# Point mutations in a nanobody designed against the molybdopterin synthase sulfur carrier subunit

The starting design was a nanobody (VHH) modelled with its CDR3 lying along a strand of the molybdopterin synthase sulfur carrier subunit from Reichenbachiella. All structures and effects on binding described here were computed, not measured.

Target sequence: MSDFQIKVVAFGIARDIMGGKQLELVVQEGATVSIAMSLLKEKFPAFEQLTSLNLAINEEYVNGDYQIKSGDELVLIPPVSGG

Starting nanobody, numbered sequentially: QVQLQESGGGLVQAGGSLRLSCAASGRPISNYAMGWYRQAPGKEREFVATILIGGATNYADSVKGRFTISRDNAKNTVYLQMNSLKPEDTAVYYCAAITLVRILDTGRNDNGPDYWGQGTQVTVSS

Folding the sequences together gives this model.
Amino acid sequence: MSDFQIKVVAFGIARDIMGGKQLELVVQEGATVSIAMSLLKEKFPAFEQLTSLNLAINEEYVNGDYQIKSGDELVLIPPVSGG
Amino acid sequence: QVQLQESGGGLVQAGGSLRLSCAASGRPISNYAMGWYRQAPGKEREFVATILIGGATNYADSVKGRFTISRDNAKNTVYLQMNSLKPEDTAVYYCAAITLVRILDTGRNDNGPDYWGQGTQVTVSS
Repeated sequence: MSDFQIKVVAFGIARDIMGGKQLELVVQEGATVSIAMSLLKEKFPAFEQLTSLNLAINEEYVNGDYQIKSGDELVLIPPVSGG
Repeated sequence: QVQLQESGGGLVQAGGSLRLSCAASGRPISNYAMGWYRQAPGKEREFVATILIGGATNYADSVKGRFTISRDNAKNTVYLQMNSLKPEDTAVYYCAAITLVRILDTGRNDNGPDYWGQGTQVTVSS
């Protein structure tokens, strides 16, 4: 039985929330994007303050049901606000 | 949200054994590293044991060979088997759930527990 690590890559405000551009998150094999995001929000509560956050794997937008595979990178893309 | 409830603490004589249980609710523990920590009177809370998602274990030097952490994800429960207890083991024992992350830019680990139980008292008399 082995740990499953996924790379999480952040842009914009998500970098400030994570305290870095990239992190490794350890999950059980078979974890979905929804599970990964729930774990990240627990570790970094400021993510709960974002009104939206786009999620991508391998340059394609994904939803919470996507099952993360070995070699995938989860990319956190906050919306750009006109302000 | 994970709620953690410890049980199995009590008074035991030195050399004795206790088994602590930590029942989790609200979310499956399968995606968390789970741990036990303890806090003796007048001291800071200290690490006792962890068990990773994949089952690998780690122990504080002071308890190696005497304590065994285990998990049963199907029952959403974590255990700490404590053998050969010493008066120095007297403390409140806390169950914890931990999301494991490592910030790659800095190499900093942010692996403090995210959820804590309420604690169970273990008292070891001589």

Binder Leu100, Arg102 and Leu104 formed backbone hydrogen bonds with target Val26, Glu24 and Gln22, respectively. On a neighbouring target helix, Leu39 met binder Tyr32 and Thr99, while Glu42 and Lys43 formed salt bridges with binder Arg27 and Asp114. From CDR2, Ile53 rested against target Val26, Val27 and Gln28. Each design was compared with its parent, the best design up to that point.

## R27W and I103L

Together, R27W and I103L were predicted to destabilize the complex and were not kept. In the parent, binder Arg27 paired with target Glu42, and binder Ile103 touched target Leu23. Tryptophan cannot form that salt bridge, which may have contributed, but the design could not be placed reliably and neither mutation was tested alone.

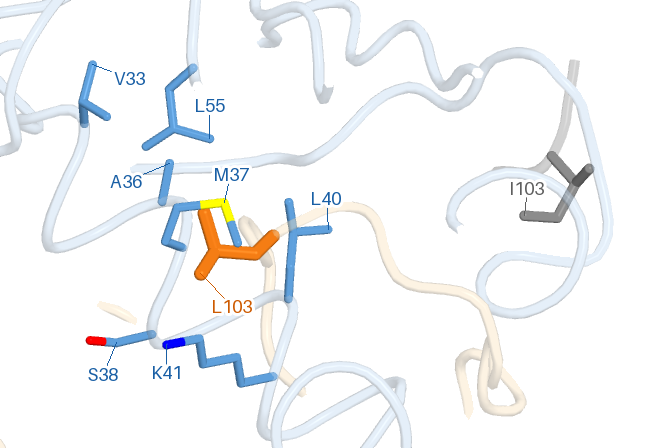
I103L overlaid on the parent's pose, with the old side chain gray, the new one orange and target residues, including Ala36, Met37 and Leu40, blue. These views use one predicted model apiece and draw its polar contacts as dashes; the discussion ignores those that don't recur across predictions.

## S30A and T99I

Predicted affinity rose sharply with S30A and T99I, and this design became the parent. Binder Ala30 gave up serine's hydrogen bond to target Gln28, and binder Gly112 lost one to target Lys43. Binder Ile99 kept threonine's contacts with target Leu39 and Lys43 and also reached Glu42. Fuller nonpolar coverage of the helix is a plausible cause, although the two mutations were not separated.

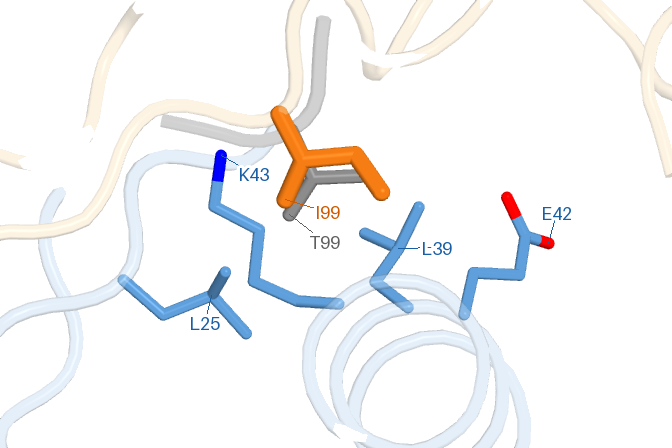
T99I beside target Leu25, Leu39, Glu42 and Lys43.

## G54A

G54A was predicted to be neutral, so glycine stayed. Alanine preserved the backbone hydrogen bond to target Asp3 and added packing against Ser2 and Asp3. There appeared to be room for a methyl group near the target's N-terminus, but little to gain from it.

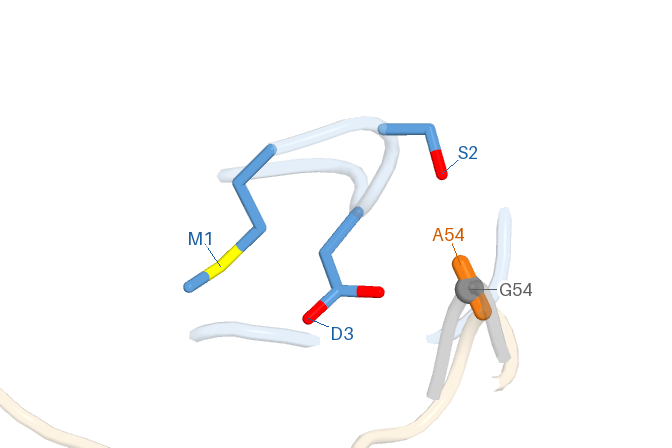
G54A beside target Met1, Ser2 and Asp3.

## V101K and D105E

The design with V101K and D105E came out far behind in the prediction and was dropped. Binder Val101 had lain against target Lys43, and binder Asp105 had hydrogen-bonded to the backbone of target Lys21 and Gln22. No dependable pose emerged, so charge repulsion from the new lysine and a poor fit of the longer glutamate both remained conjectures.

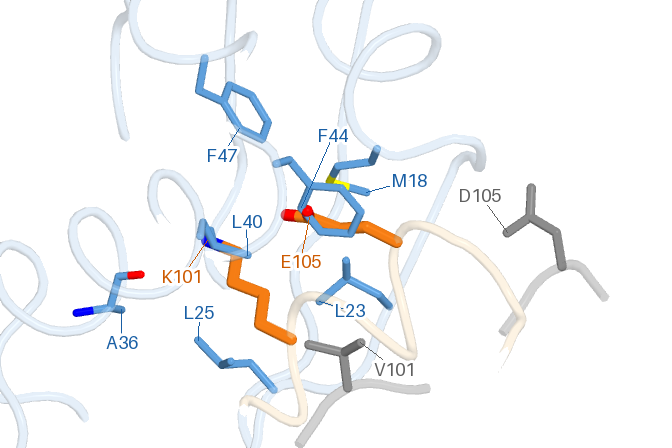
V101K and D105E overlaid on the parent's pose, with target residues including Met18, Leu23, Leu25 and Phe44.

## I53A and L104F

Combining I53A with L104F was predicted to be strongly deleterious, and the parent stood. Binder Ile53 had covered target Val26 to Gln28, while binder Leu104 had fitted against target Lys7 and Gln22 to Glu24. Alanine may have removed packing, or phenylalanine may have crowded the strand, but the modelled pose was too uncertain to tell.

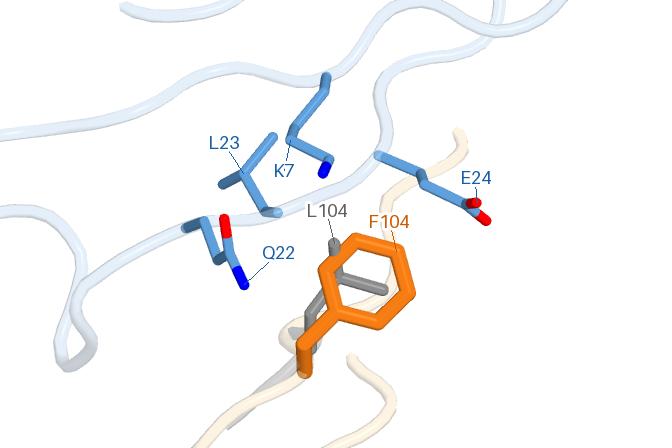
L104F beside target Lys7, Gln22, Leu23 and Glu24.

## L104H

With L104H alone, predicted affinity fell steeply, and leucine was retained. Histidine kept the backbone pairing with target Gln22 and added a hydrogen bond to Glu24, but no longer packed against Lys7 or Leu23. Binder Asp105 also lost its bond to the target's Gln22 backbone. The new polar contact apparently could not replace leucine's broader nonpolar fit.

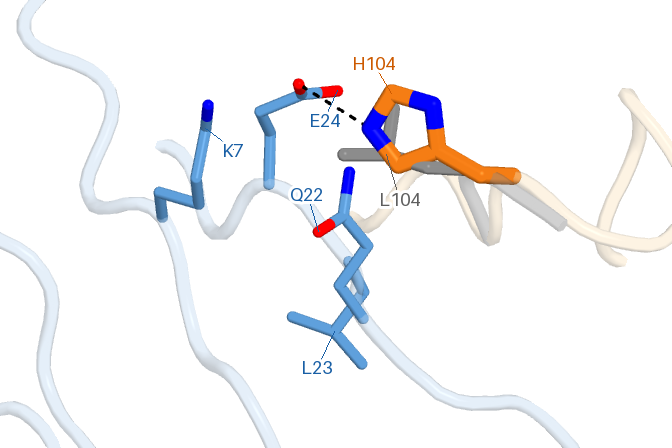
L104H beside target Lys7, Gln22, Leu23 and Glu24.

## I53Q

I53Q was predicted to stabilize the complex and was carried forward. Where isoleucine had only packed, glutamine hydrogen-bonded to the backbone of target Val26, stayed against Gln28 and bonded to Asp3 through its own backbone. Binder Leu52 gained contact with target Asp3, while binder Asn31 lost contacts with target Gln28 and Leu39. An amide able to satisfy exposed strand backbone probably outweighed the losses.

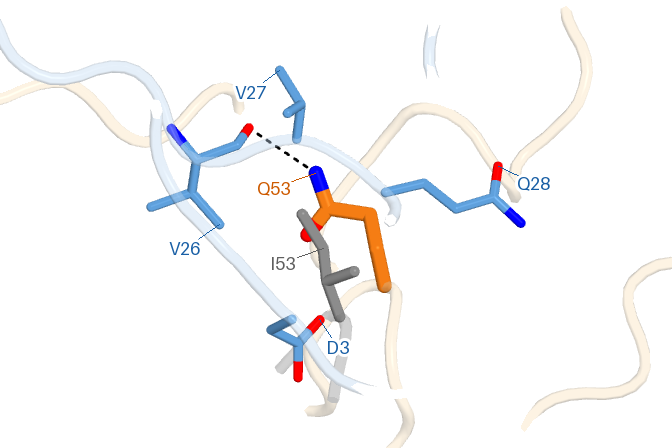
I53Q beside target Asp3, Val26, Val27 and Gln28.

## Q53L

Q53L lowered predicted affinity, so glutamine remained. Leucine lay against target Val26 and Val27 without either hydrogen bond, and the surrounding contacts reverted to those seen with isoleucine. This supported the inference that polar bonding suited the position better than hydrophobic contact alone.

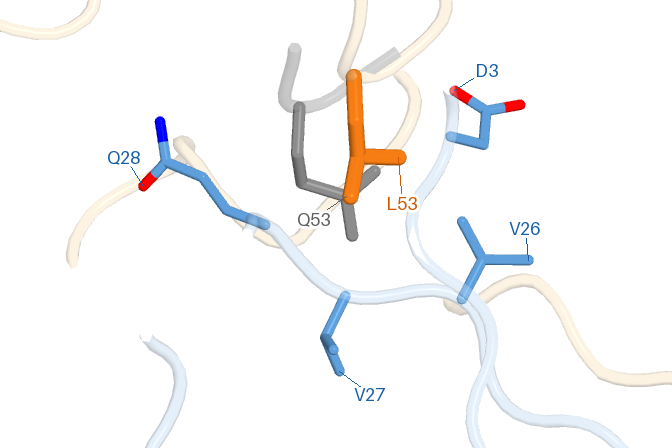
Q53L beside target Asp3, Val26, Val27 and Gln28.

## D110L

D110L came out ahead in the prediction and joined the parent. The backbone hydrogen bond to target Lys43 persisted, while packing shifted from Lys43 to target Phe44. Binder Val101 also gained contact with target Leu23. Nonpolar contact with the aromatic ring seemed to be worth more than a negative charge near the lysine.

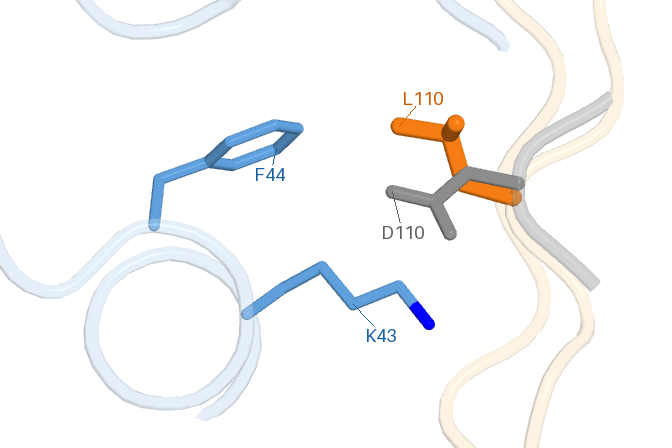
D110L beside target Lys43 and Phe44.

## G54S and I99K

G54S with I99K was predicted to destabilize the complex severely, and both were discarded. Binder Gly54 had bonded to target Asp3, and binder Ile99 had sat against target Leu39, Glu42 and Lys43. A charged lysine may have suited that packed site poorly, but without a trustworthy pose or single mutants, a cost from serine could not be excluded.

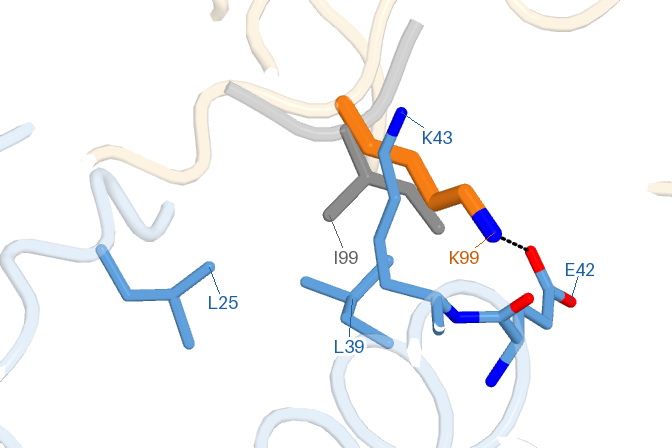
I99K beside target Leu25, Leu39, Glu42 and Lys43.

## I99P and L100Y

Predicted affinity dropped far below the parent's with I99P and L100Y, and neither was adopted. The model found no convincing placement. Proline lacks an amide hydrogen and restricts the backbone, so it could have disturbed the bonds from binder positions 99 and 100 to target Lys43 and Val26. Tyrosine's bulk may also have interfered.

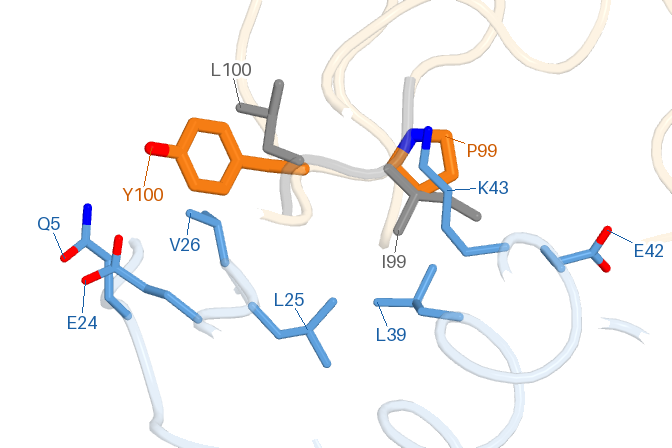
I99P and L100Y with target residues including Val26, Leu39, Glu42 and Lys43.

## D105G

D105G was predicted to be highly deleterious, leaving the parent unchanged. Aspartate had rested on target Gly20 and Lys21 and hydrogen-bonded to the backbone of Lys21 and Gln22. Glycine made no persistent contact, and binder Ile103 lost its packing against target Leu23. The carboxylate therefore probably anchored this end of the paired CDR3 segment.

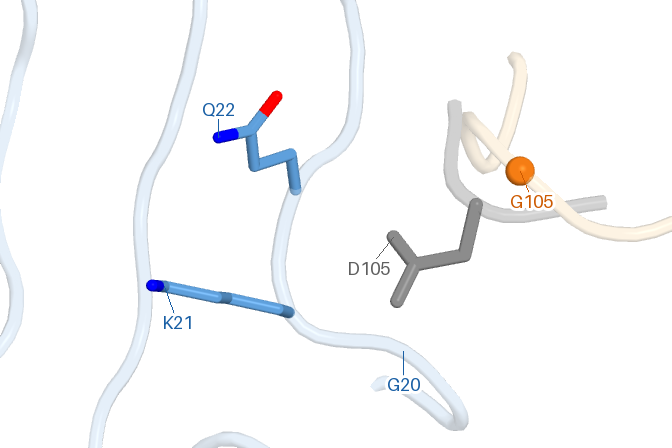
D105G beside target Gly20, Lys21 and Gln22.

## Q53Y and A56I

The design carrying Q53Y and A56I fell behind in the prediction and was set aside. Binder Tyr53 touched target Asp3, Val27 and Gln28 but lacked glutamine's hydrogen bonds, while binder residue 56 only grazed Asp3 before and after. Loss of those bonds would agree with Q53L, although an effect of A56I remained possible.

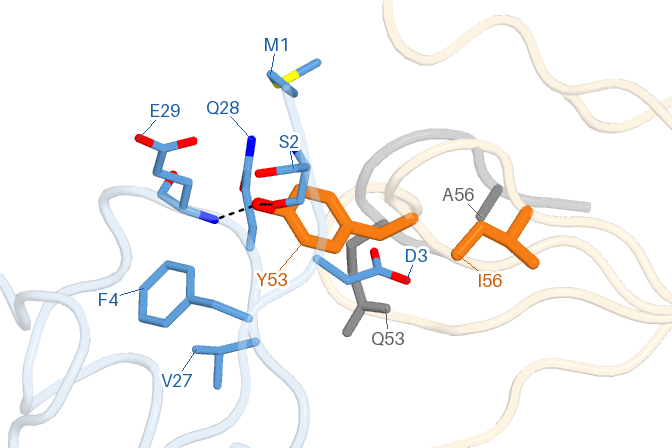
Q53Y and A56I with target residues including Asp3, Val27 and Gln28.

## Y32R

Y32R was predicted to weaken the complex, and tyrosine was kept. Arginine formed a salt bridge with target Glu42, whereas tyrosine had hydrogen-bonded to it and packed against both it and Leu39. Binder Leu52 and Gln53 also lost packing. The ring's coverage of the helix appeared more useful than another charge pair.

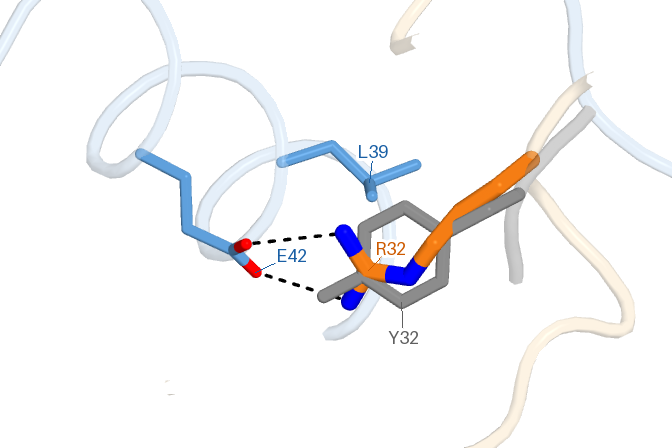
Y32R beside target Leu39 and Glu42.

## L52R

L52R was predicted to be beneficial and gave the new parent. Leucine had simply touched target Asp3. Arginine kept that contact, added a salt bridge to it and reached target Val26, and binder Gln53 also gained packing against Asp3. Unlike Y32R, this mutation added a complementary charge without sacrificing packing, which may explain the difference.

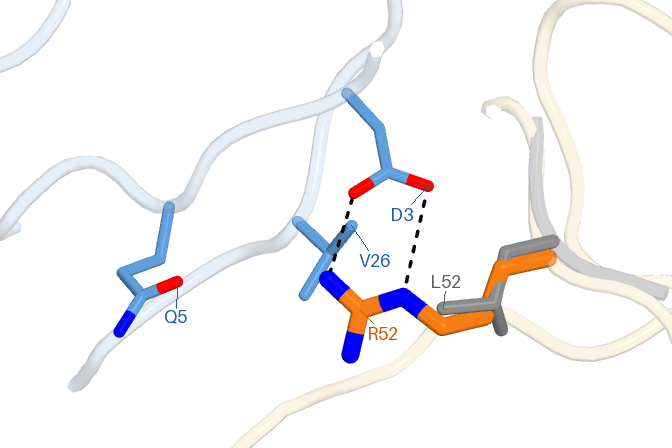
L52R beside target Asp3, Gln5 and Val26.

## L100E

L100E left predicted affinity about unchanged and was not taken up. Like leucine, glutamate paired with target Val26 through its backbone and packed against it. The position seemed to depend more on its main chain than on a hydrophobic side chain.

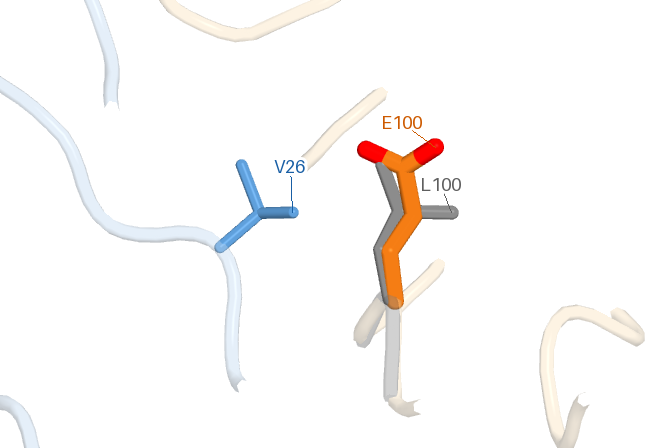
L100E beside target Val26.

## S30A, L52R, I53Q, T99I and D110L together

The best design carried S30A, L52R, I53Q, T99I and D110L. It came out far ahead of the start in the prediction, and its interface was modelled with confidence.

Final sequence: QVQLQESGGGLVQAGGSLRLSCAASGRPIANYAMGWYRQAPGKEREFVATIRQGGATNYADSVKGRFTISRDNAKNTVYLQMNSLKPEDTAVYYCAAIILVRILDTGRNLNGPDYWGQGTQVTVSS

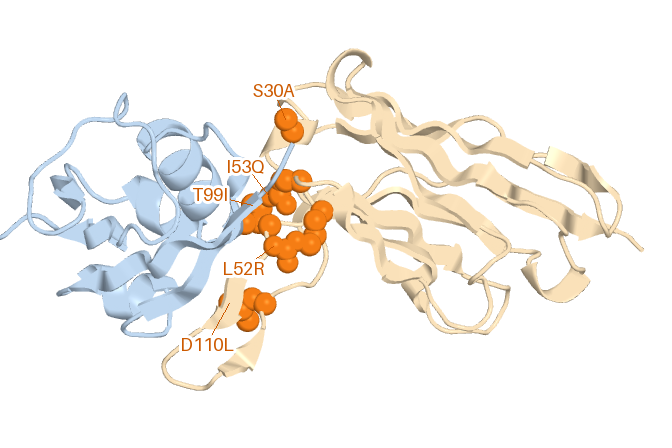
The whole final complex, with the target pale blue, the binder pale orange and side chains that differ from the start as orange spheres.

## What the predictions favored against this target

The predictions favored a CDR3 paired with the target strand through the backbone of binder positions 100, 102 and 104, secured by leucine at 104 and aspartate at 105. Around target Leu39 to Phe44, they favored binder Tyr32, a nonpolar Leu110 and probably Ile99, a position changed only alongside others. Salt bridges from binder Arg27 and Asp114 accompanied this packing. In CDR2, they favored arginine at 52 opposite target Asp3 and glutamine at 53 to bond with the target's Val26 backbone.

Alanine at binder position 54 and glutamate at 100 were tolerated without predicted gain. The changes to avoid, by these predictions, were trading packing for a polar contact at binder position 32 or 104, replacing the amide at 53 with a hydrophobic group, and removing the side chain at 105.